The target is a bacterial anti-sigma-factor antagonist, and its partner here is a 78-residue minibinder.

Target sequence: MAQSEITRQARQVIVKPGTDLVASMADGFREELQQVIRESPESVTIDLTGVEMVDSVGIGVMIAVYNSLAKVEGMLKVINANKNILNLFRTMRLDRHFTVEGTA

Starting binder: QPDAFTKKEKKKIFKLFRSFKNFLINSAKKGKFIKGLLDDFQAFHNFFVPILSEDPNDVKELYAIEKEVKEAIKKYIQ

The predicted pose of the binder on its target:
Amino acid sequence: MAQSEITRQARQVIVKPGTDLVASMADGFREELQQVIRESPESVTIDLTGVEMVDSVGIGVMIAVYNSLAKVEGMLKVINANKNILNLFRTMRLDRHFTVEGTA
Amino acid sequence: QPDAFTKKEKKKIFKLFRSFKNFLINSAKKGKFIKGLLDDFQAFHNFFVPILSEDPNDVKELYAIEKEVKEAIKKYIQ
Repeated sequence: MAQSEITRQARQVIVKPGTDLVASMADGFREELQQVIRESPESVTIDLTGVEMVDSVGIGVMIAVYNSLAKVEGMLKVINANKNILNLFRTMRLDRHFTVEGTA
Repeated sequence: QPDAFTKKEKKKIFKLFRSFKNFLINSAKKGKFIKGLLDDFQAFHNFFVPILSEDPNDVKELYAIEKEVKEAIKKYIQ
């Protein structure tokens, strides 16, 4: 079963996991994003709507995605992070390396 | 813009490192090891090494955590 909702418009890709990004889900999420990155997108936006928690494994996946996108000159953006996730990313200074936005 | 981590922030970052380490070691012990997640751990480690390099004790702890993971992989995987 596909875990993420993926929307493609030209070289812009939006990935919406819809579930928590924790160790038990991380391998599937990782594989989905690696397939997207092989398309050499201009941007990947991870839409965290419906995601309540990201653990250390999930953060590792996102850092690896950032590194992989940089190799193909693509941009990473994270949107709709809840307050706890936004705070976590800012505490770790991830927002200094890629765009991280909260919910409206 | 300040890049320095407070003592409280460092404690949280190391807690996340040890949680990731424990997940990988336990996965290796259970025969459920995933190579790609080891690569992601390495990305996590490499992201923080230069940011925490101002304190040699932090650097030593980062490499000790990485060593534990590598030793567990060698013991349980090959």

The site is mostly helical. On the target, S56, V57, I59, G60, V61, I63 and A64 form a largely nonpolar stretch, flanked by A23, A26, D27 and R30 on one side and the segment from L88 to H97 on the other.

Nothing here is measured in a laboratory: both the structures and the effect of each substitution are computed predictions. Every round alters the working design, meaning the best so far, and substitutions carry forward only if they improve on it.

Problem 1. Binder K12, in helix 1, grazes target L88 and T91, while binder F47, in helix 2, rests against target I63, L94 and H97. What does K12→L + F47→Y do?

Solution. Predicted binding is about unchanged. L12 meets target T91, and Y47 keeps the ring's contacts while hydrogen bonding to target H97 and the backbone of M92 and R93. These bonds may only repay the cost of taking the hydroxyl out of water.

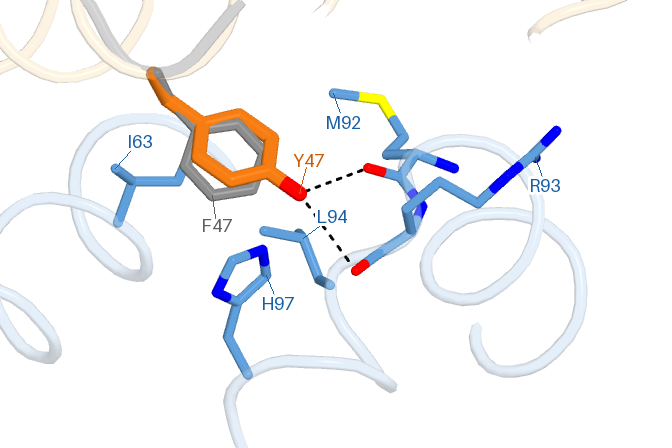
F47→Y with target I63, M92, R93, L94 and H97, showing the old side chain in gray, the new in orange and target residues in blue. Here and below, any dashes link polar atoms that lie close in one sampled model; some don't hold up in repeat predictions, and the text doesn't count them.

Problem 2. Next to binder F47 and its contacts with target I63, L94 and H97, binder F48 leans on target M92. How does F47→N + F48→D fare?

Solution. It is a far poorer predicted binder. Neither new residue holds a target contact, and binder F5 and I34 lose packing too. Short polar groups probably cannot cover this hydrophobic patch, though the two effects cannot be separated.

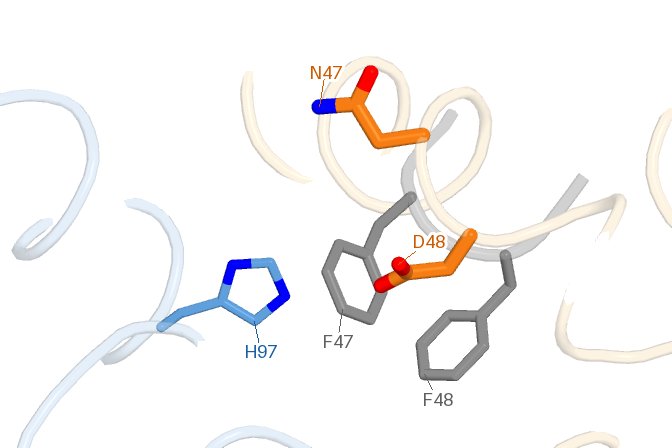
F47→N + F48→D near target H97, with the old binder overlaid on the new pose.

Problem 3. In binder helix 2, D40 forms a salt bridge with target R30 and lies over G60 and V61. Binder F44 touches target I59, I63 and M92. What follows from D40→E + F44→I?

Solution. The pair underperforms badly in silico. E40 reaches target A64 but loses the salt bridge, and I44 exchanges target M92 for G60. Keeping the charge need not keep the geometry, although losing the ring could also be responsible.

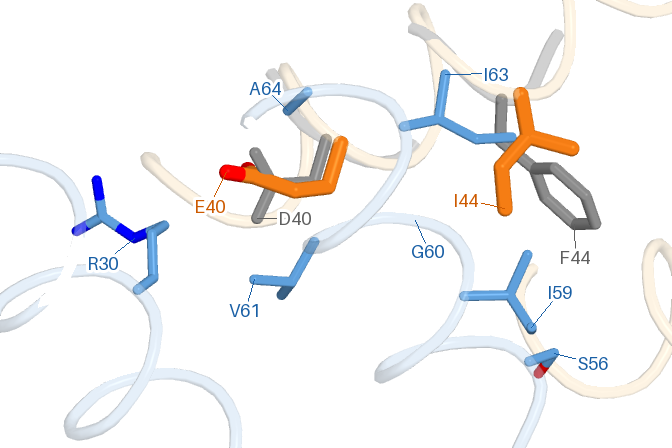
D40→E + F44→I with target R30, I59, G60, V61, I63 and A64.

Problem 4. Binder L37, early in helix 2, contacts target A26 and V57. What is the effect of L37→F?

Solution. The variant is roughly level with the working design in silico. The ring adds contacts with target D27 and R30, while binder G36 loses its backbone hydrogen bond to that arginine. More hydrophobic bulk seems to offer little here.

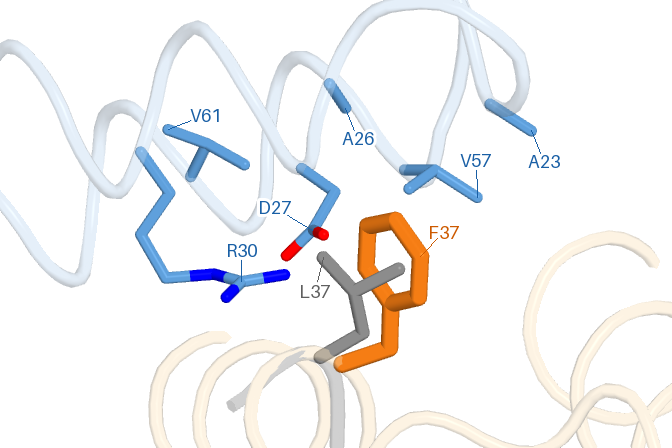
L37→F with target A26, D27, R30 and V57.

Problem 5. The ring of binder F44 sits among target I59, I63 and M92. How does F44→E compare?

Solution. It is predicted to bind worse. E44 touches target G60 and I63 and hydrogen bonds to the glycine's backbone, but gives up I59 and M92. That bond is probably poor compensation for placing a charge in nonpolar surroundings.

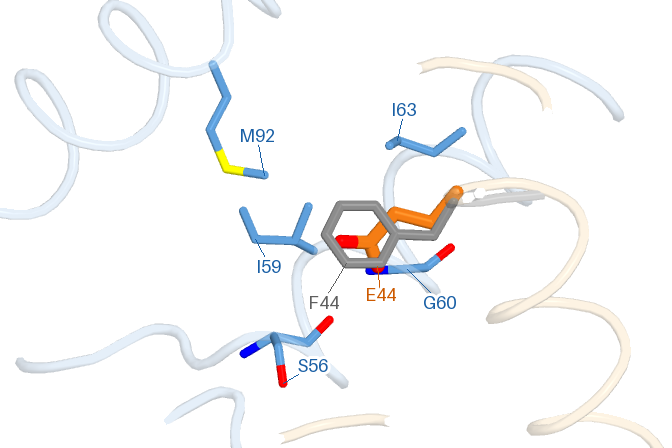
F44→E with target I59, G60, I63 and M92.

Problem 6. Binder D40 pairs with target R30, beside G60 and V61. What happens with D40→W?

Solution. Predicted binding is much worse. The indole spreads onto target A26, D27 and V57, but the salt bridge disappears, and binder G36 and L37 lose their contacts with target R30 and A26, respectively. Broader coverage apparently cannot replace a compact charge pair.

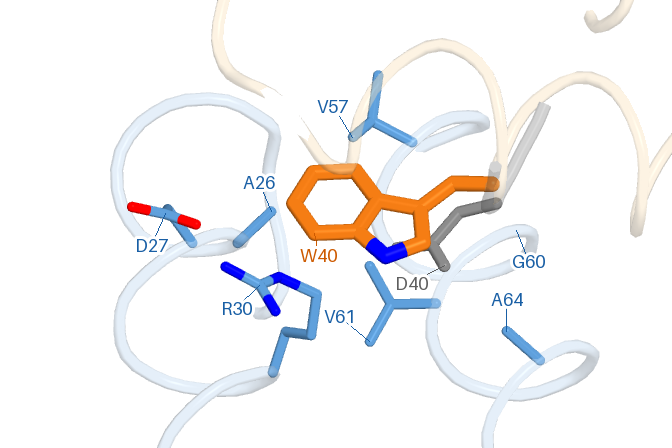
D40→W with target A26, D27, R30, V57, G60 and V61.

Problem 7. Binder D3, in the N-terminal loop, makes a salt bridge to target R96, and binder F23, in helix 1, touches target A23 and V57. Where does D3→K + F23→I stand?

Solution. It is a comparable predicted binder. K3 loses the bridge and only brushes target R93, while I23 keeps both of the ring's partners. Some contacts elsewhere also lapse, so neither this bridge nor this ring appears essential.

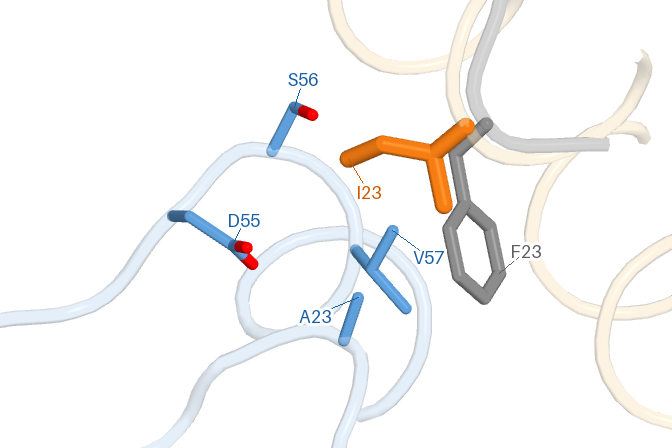
F23→I with target A23, D55, S56 and V57.

Problem 8. Binder F20, in helix 1, lies against target S56 and V57, with a backbone hydrogen bond to the serine. What does F20→N bring?

Solution. The variant is predicted to bind far worse. N20 keeps that bond and adds another to the backbone of target S56, but no longer reaches V57. Nonpolar coverage of the valine likely matters more than an extra polar link.

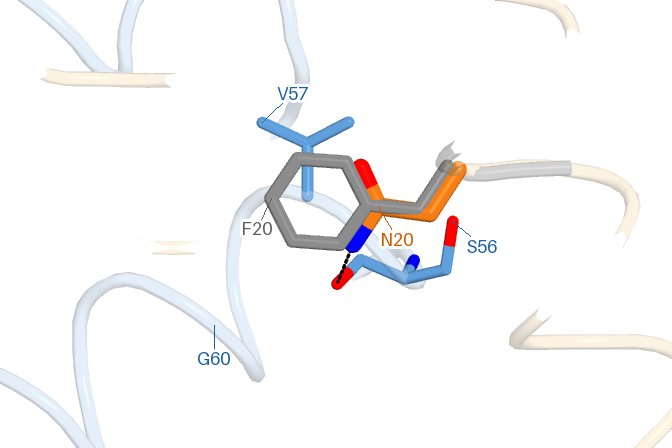
F20→N with target S56, V57 and G60.

Problem 9. Binder P2, in the opening loop, skims target R93, and binder V49, in helix 2, has no lasting target contact. How does P2→E + V49→I perform?

Solution. There is little difference in silico. Neither new side chain engages the target steadily, which suggests that both positions are peripheral.

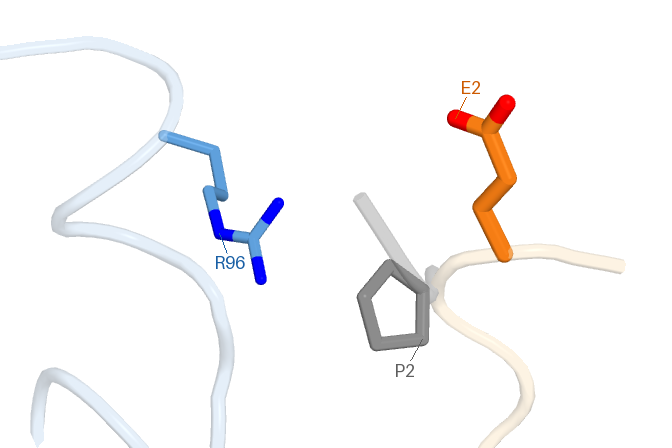
P2→E with target R96.

Problem 10. Binder L37 touches target A26 and V57, and binder D40 pairs with target R30. What comes of L37→T + D40→W?

Solution. This is a much poorer predicted binder. T37 makes no stable contact, and W40 again spreads widely with no salt bridge. Round 6 suggests that the tryptophan suffices to explain the drop, and a smaller neighbor does not rescue it.

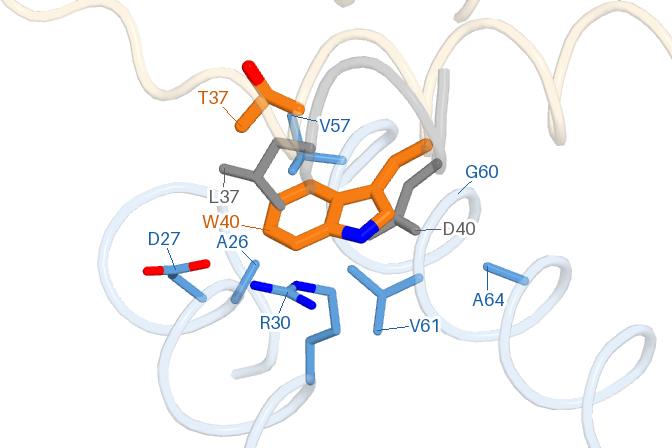
L37→T + D40→W with target A26, D27, R30, V57 and V61.

Problem 11. Binder L37 still rests on target A26 and V57. How does L37→N turn out?

Solution. It outperforms the working design in silico and is carried forward. N37 trades the nonpolar contacts for a hydrogen bond to target R30, while binder F5 leaves target M92. Since phenylalanine brings no gain here, a polar partner for the arginine seems more useful than bulk.

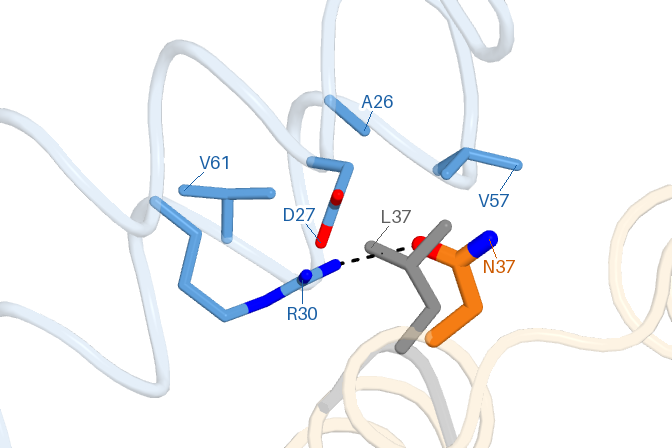
L37→N with target A26, D27, R30 and V57.

Problem 12. In the working design, now carrying N37, F20 covers target S56 and V57, and binder F48 meets target M92. What does F20→M + F48→N do?

Solution. It underperforms by a wide margin in silico. M20 keeps target S56 but loses V57, and N48 hardly reaches target M92. The lost valine contact echoes round 8, though either substitution could contribute.

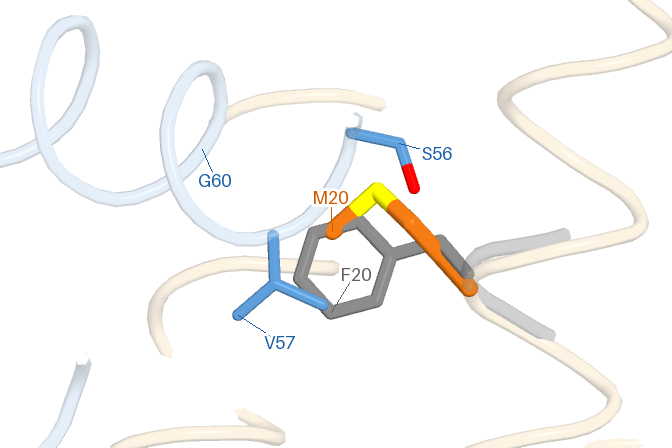
F20→M with target S56, V57 and G60.

Problem 13. Binder E9, in helix 1, touches target T91 and forms a salt bridge with R93. What is the result of E9→D?

Solution. The variant is a poorer predicted binder. D9 keeps both interactions, so its own contacts do not explain this. Elsewhere, hydrogen bonds from binder D3 to target R93 and binder N37 to target R30 vanish, perhaps because the shorter side chain shifts the binder.

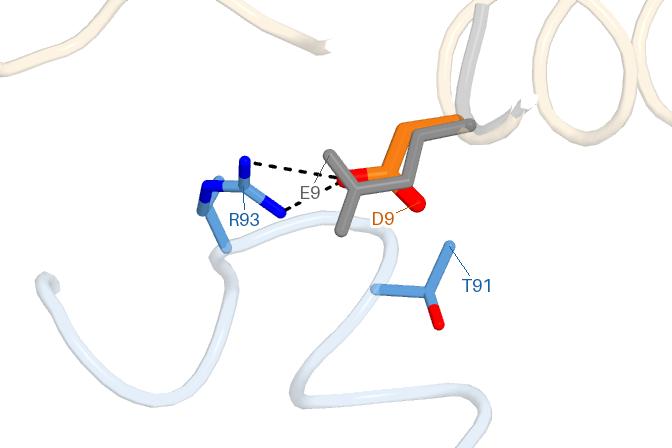
E9→D with target T91 and R93.

Problem 14. Binder A43, in helix 2, sits against target A64. How does A43→F fare?

Solution. It is predicted to bind worse. F43 keeps target A64 and adds N67, while binder G36 loses its bond to target R30. That bond also disappears harmlessly in round 4, so the cause is uncertain, but the ring may disturb how the helix sits.

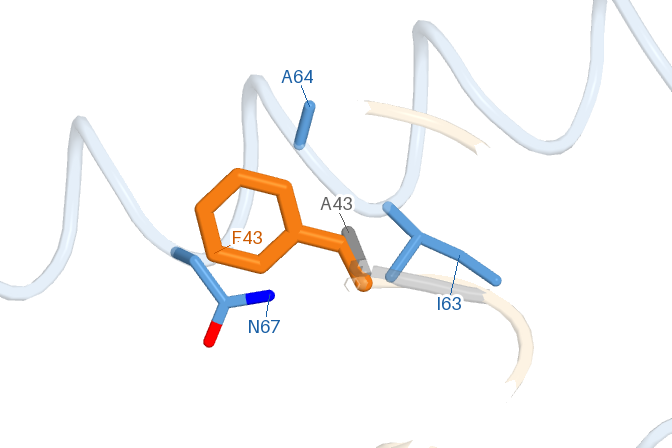
A43→F with target I63, A64 and N67.

Problem 15. Binder A4, in the loop, has a backbone hydrogen bond to target R93, and binder F44 contacts target I59, I63 and M92. What about A4→W + F44→E?

Solution. The combination underperforms in silico. W4 preserves its bond, although binder D3 loses its own to the same arginine. E44 again bonds to the backbone of target G60 and abandons M92. Given round 5, the glutamate is the likelier cause.

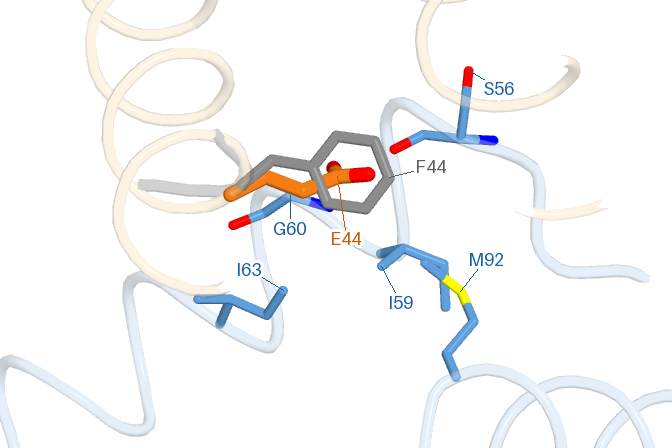
F44→E with target S56, I59, G60, I63 and M92.

Problem 16. Binder F5, also in the loop, lies against target R93. What follows from F5→D?

Solution. Predicted binding worsens. D5 finds no steady partner, binder D3 and A4 lose their backbone bonds to target R93, and the bridge to target R96 breaks. Despite new packing by binder E9 and K12, aspartate seems to unsettle the loop.

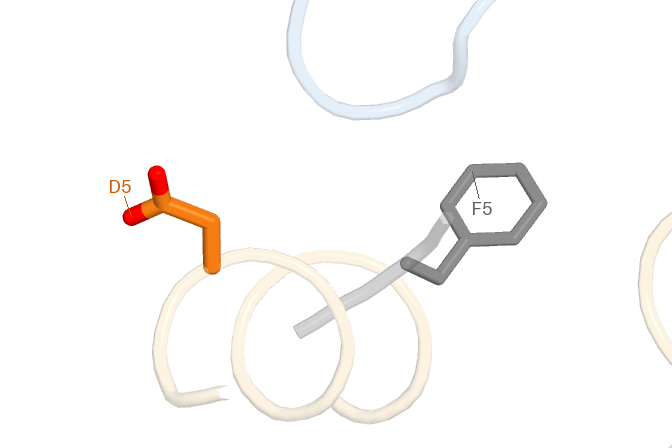
F5→D, with the old binder overlaid on the new pose and no target residue near enough to draw.

Problem 17. Binder Q1, at the loop's tip, has no regular target contact, while binder F5 leans on target R93. How does Q1→S + F5→P compare?

Solution. It is a better predicted binder, and both substitutions are kept. S1 stays free and P5 only grazes target R93, but binder K12, I13 and I51 now meet target T91, M92 and R93, respectively. Proline may restrain the loop and let the helices settle, though its effect is not isolated from the serine's.

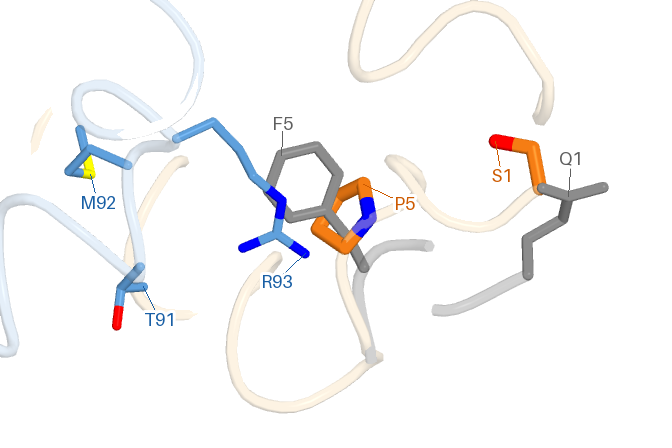
Q1→S + F5→P with target T91, M92 and R93.

Problem 18. Binder F48, in helix 2, rests on target M92. What is the effect of F48→L?

Solution. The variant is predicted to bind better and becomes the working design. L48 scarcely touches target M92 and binder I13 leaves it, while binder L16 gains target L88. The contacts give no clear explanation. A smaller hydrophobic residue may ease the fit while keeping a nonpolar character that aspartate and asparagine lack.

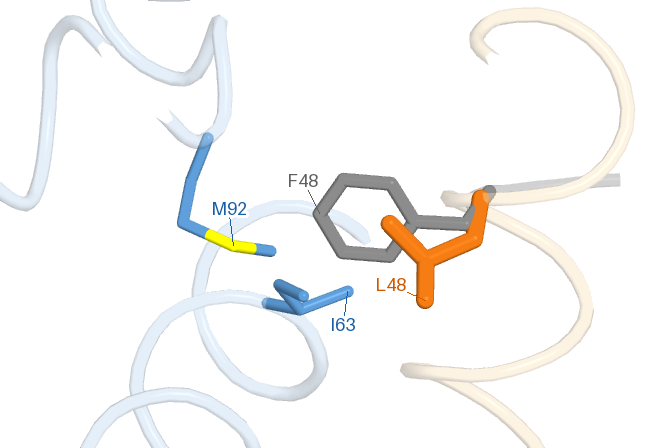
F48→L with target I63 and M92.

The best design of the series carries Q1→S + F5→P + L37→N + F48→L. It is predicted to bind far better than the start, and its interface is modelled with confidence.

Final binder: SPDAPTKKEKKKIFKLFRSFKNFLINSAKKGKFIKGNLDDFQAFHNFLVPILSEDPNDVKELYAIEKEVKEAIKKYIQ

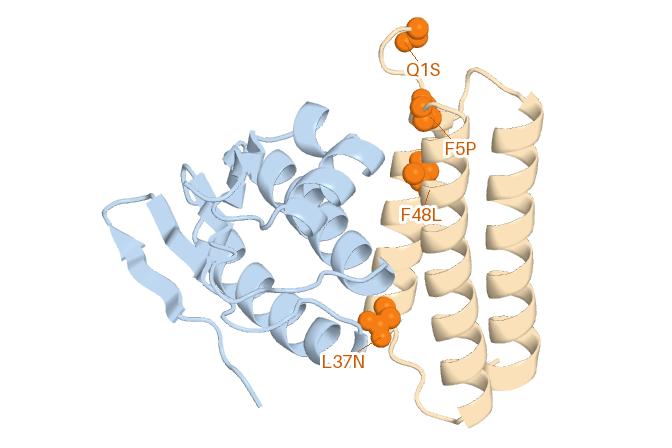
The final complex, with the target pale blue, the binder pale orange and side chains that differ from the start as orange spheres.

The predictions favor a hydrophobic center, with binder F20 over target S56 and V57, binder F44 against target I59, I63 and M92, and phenylalanine or tyrosine at binder position 47 beside target L94 and H97. Binder L16 and a nonpolar residue at 23 extend this surface, and leucine is preferred to phenylalanine at 48.

At the flanks, they favor polar side chains of the appropriate length: binder D40 and N37 for target R30, and binder E9 for target R93. That arginine also takes backbone bonds from the binder's opening loop, which does best with S1 and P5 together.

On the binder, they disfavor polar replacements for the central rings, bulky aromatics at 40 or 43, and aspartate at 5 or 9. Extra contacts or hydrogen bonds alone are no guarantee of better predicted binding.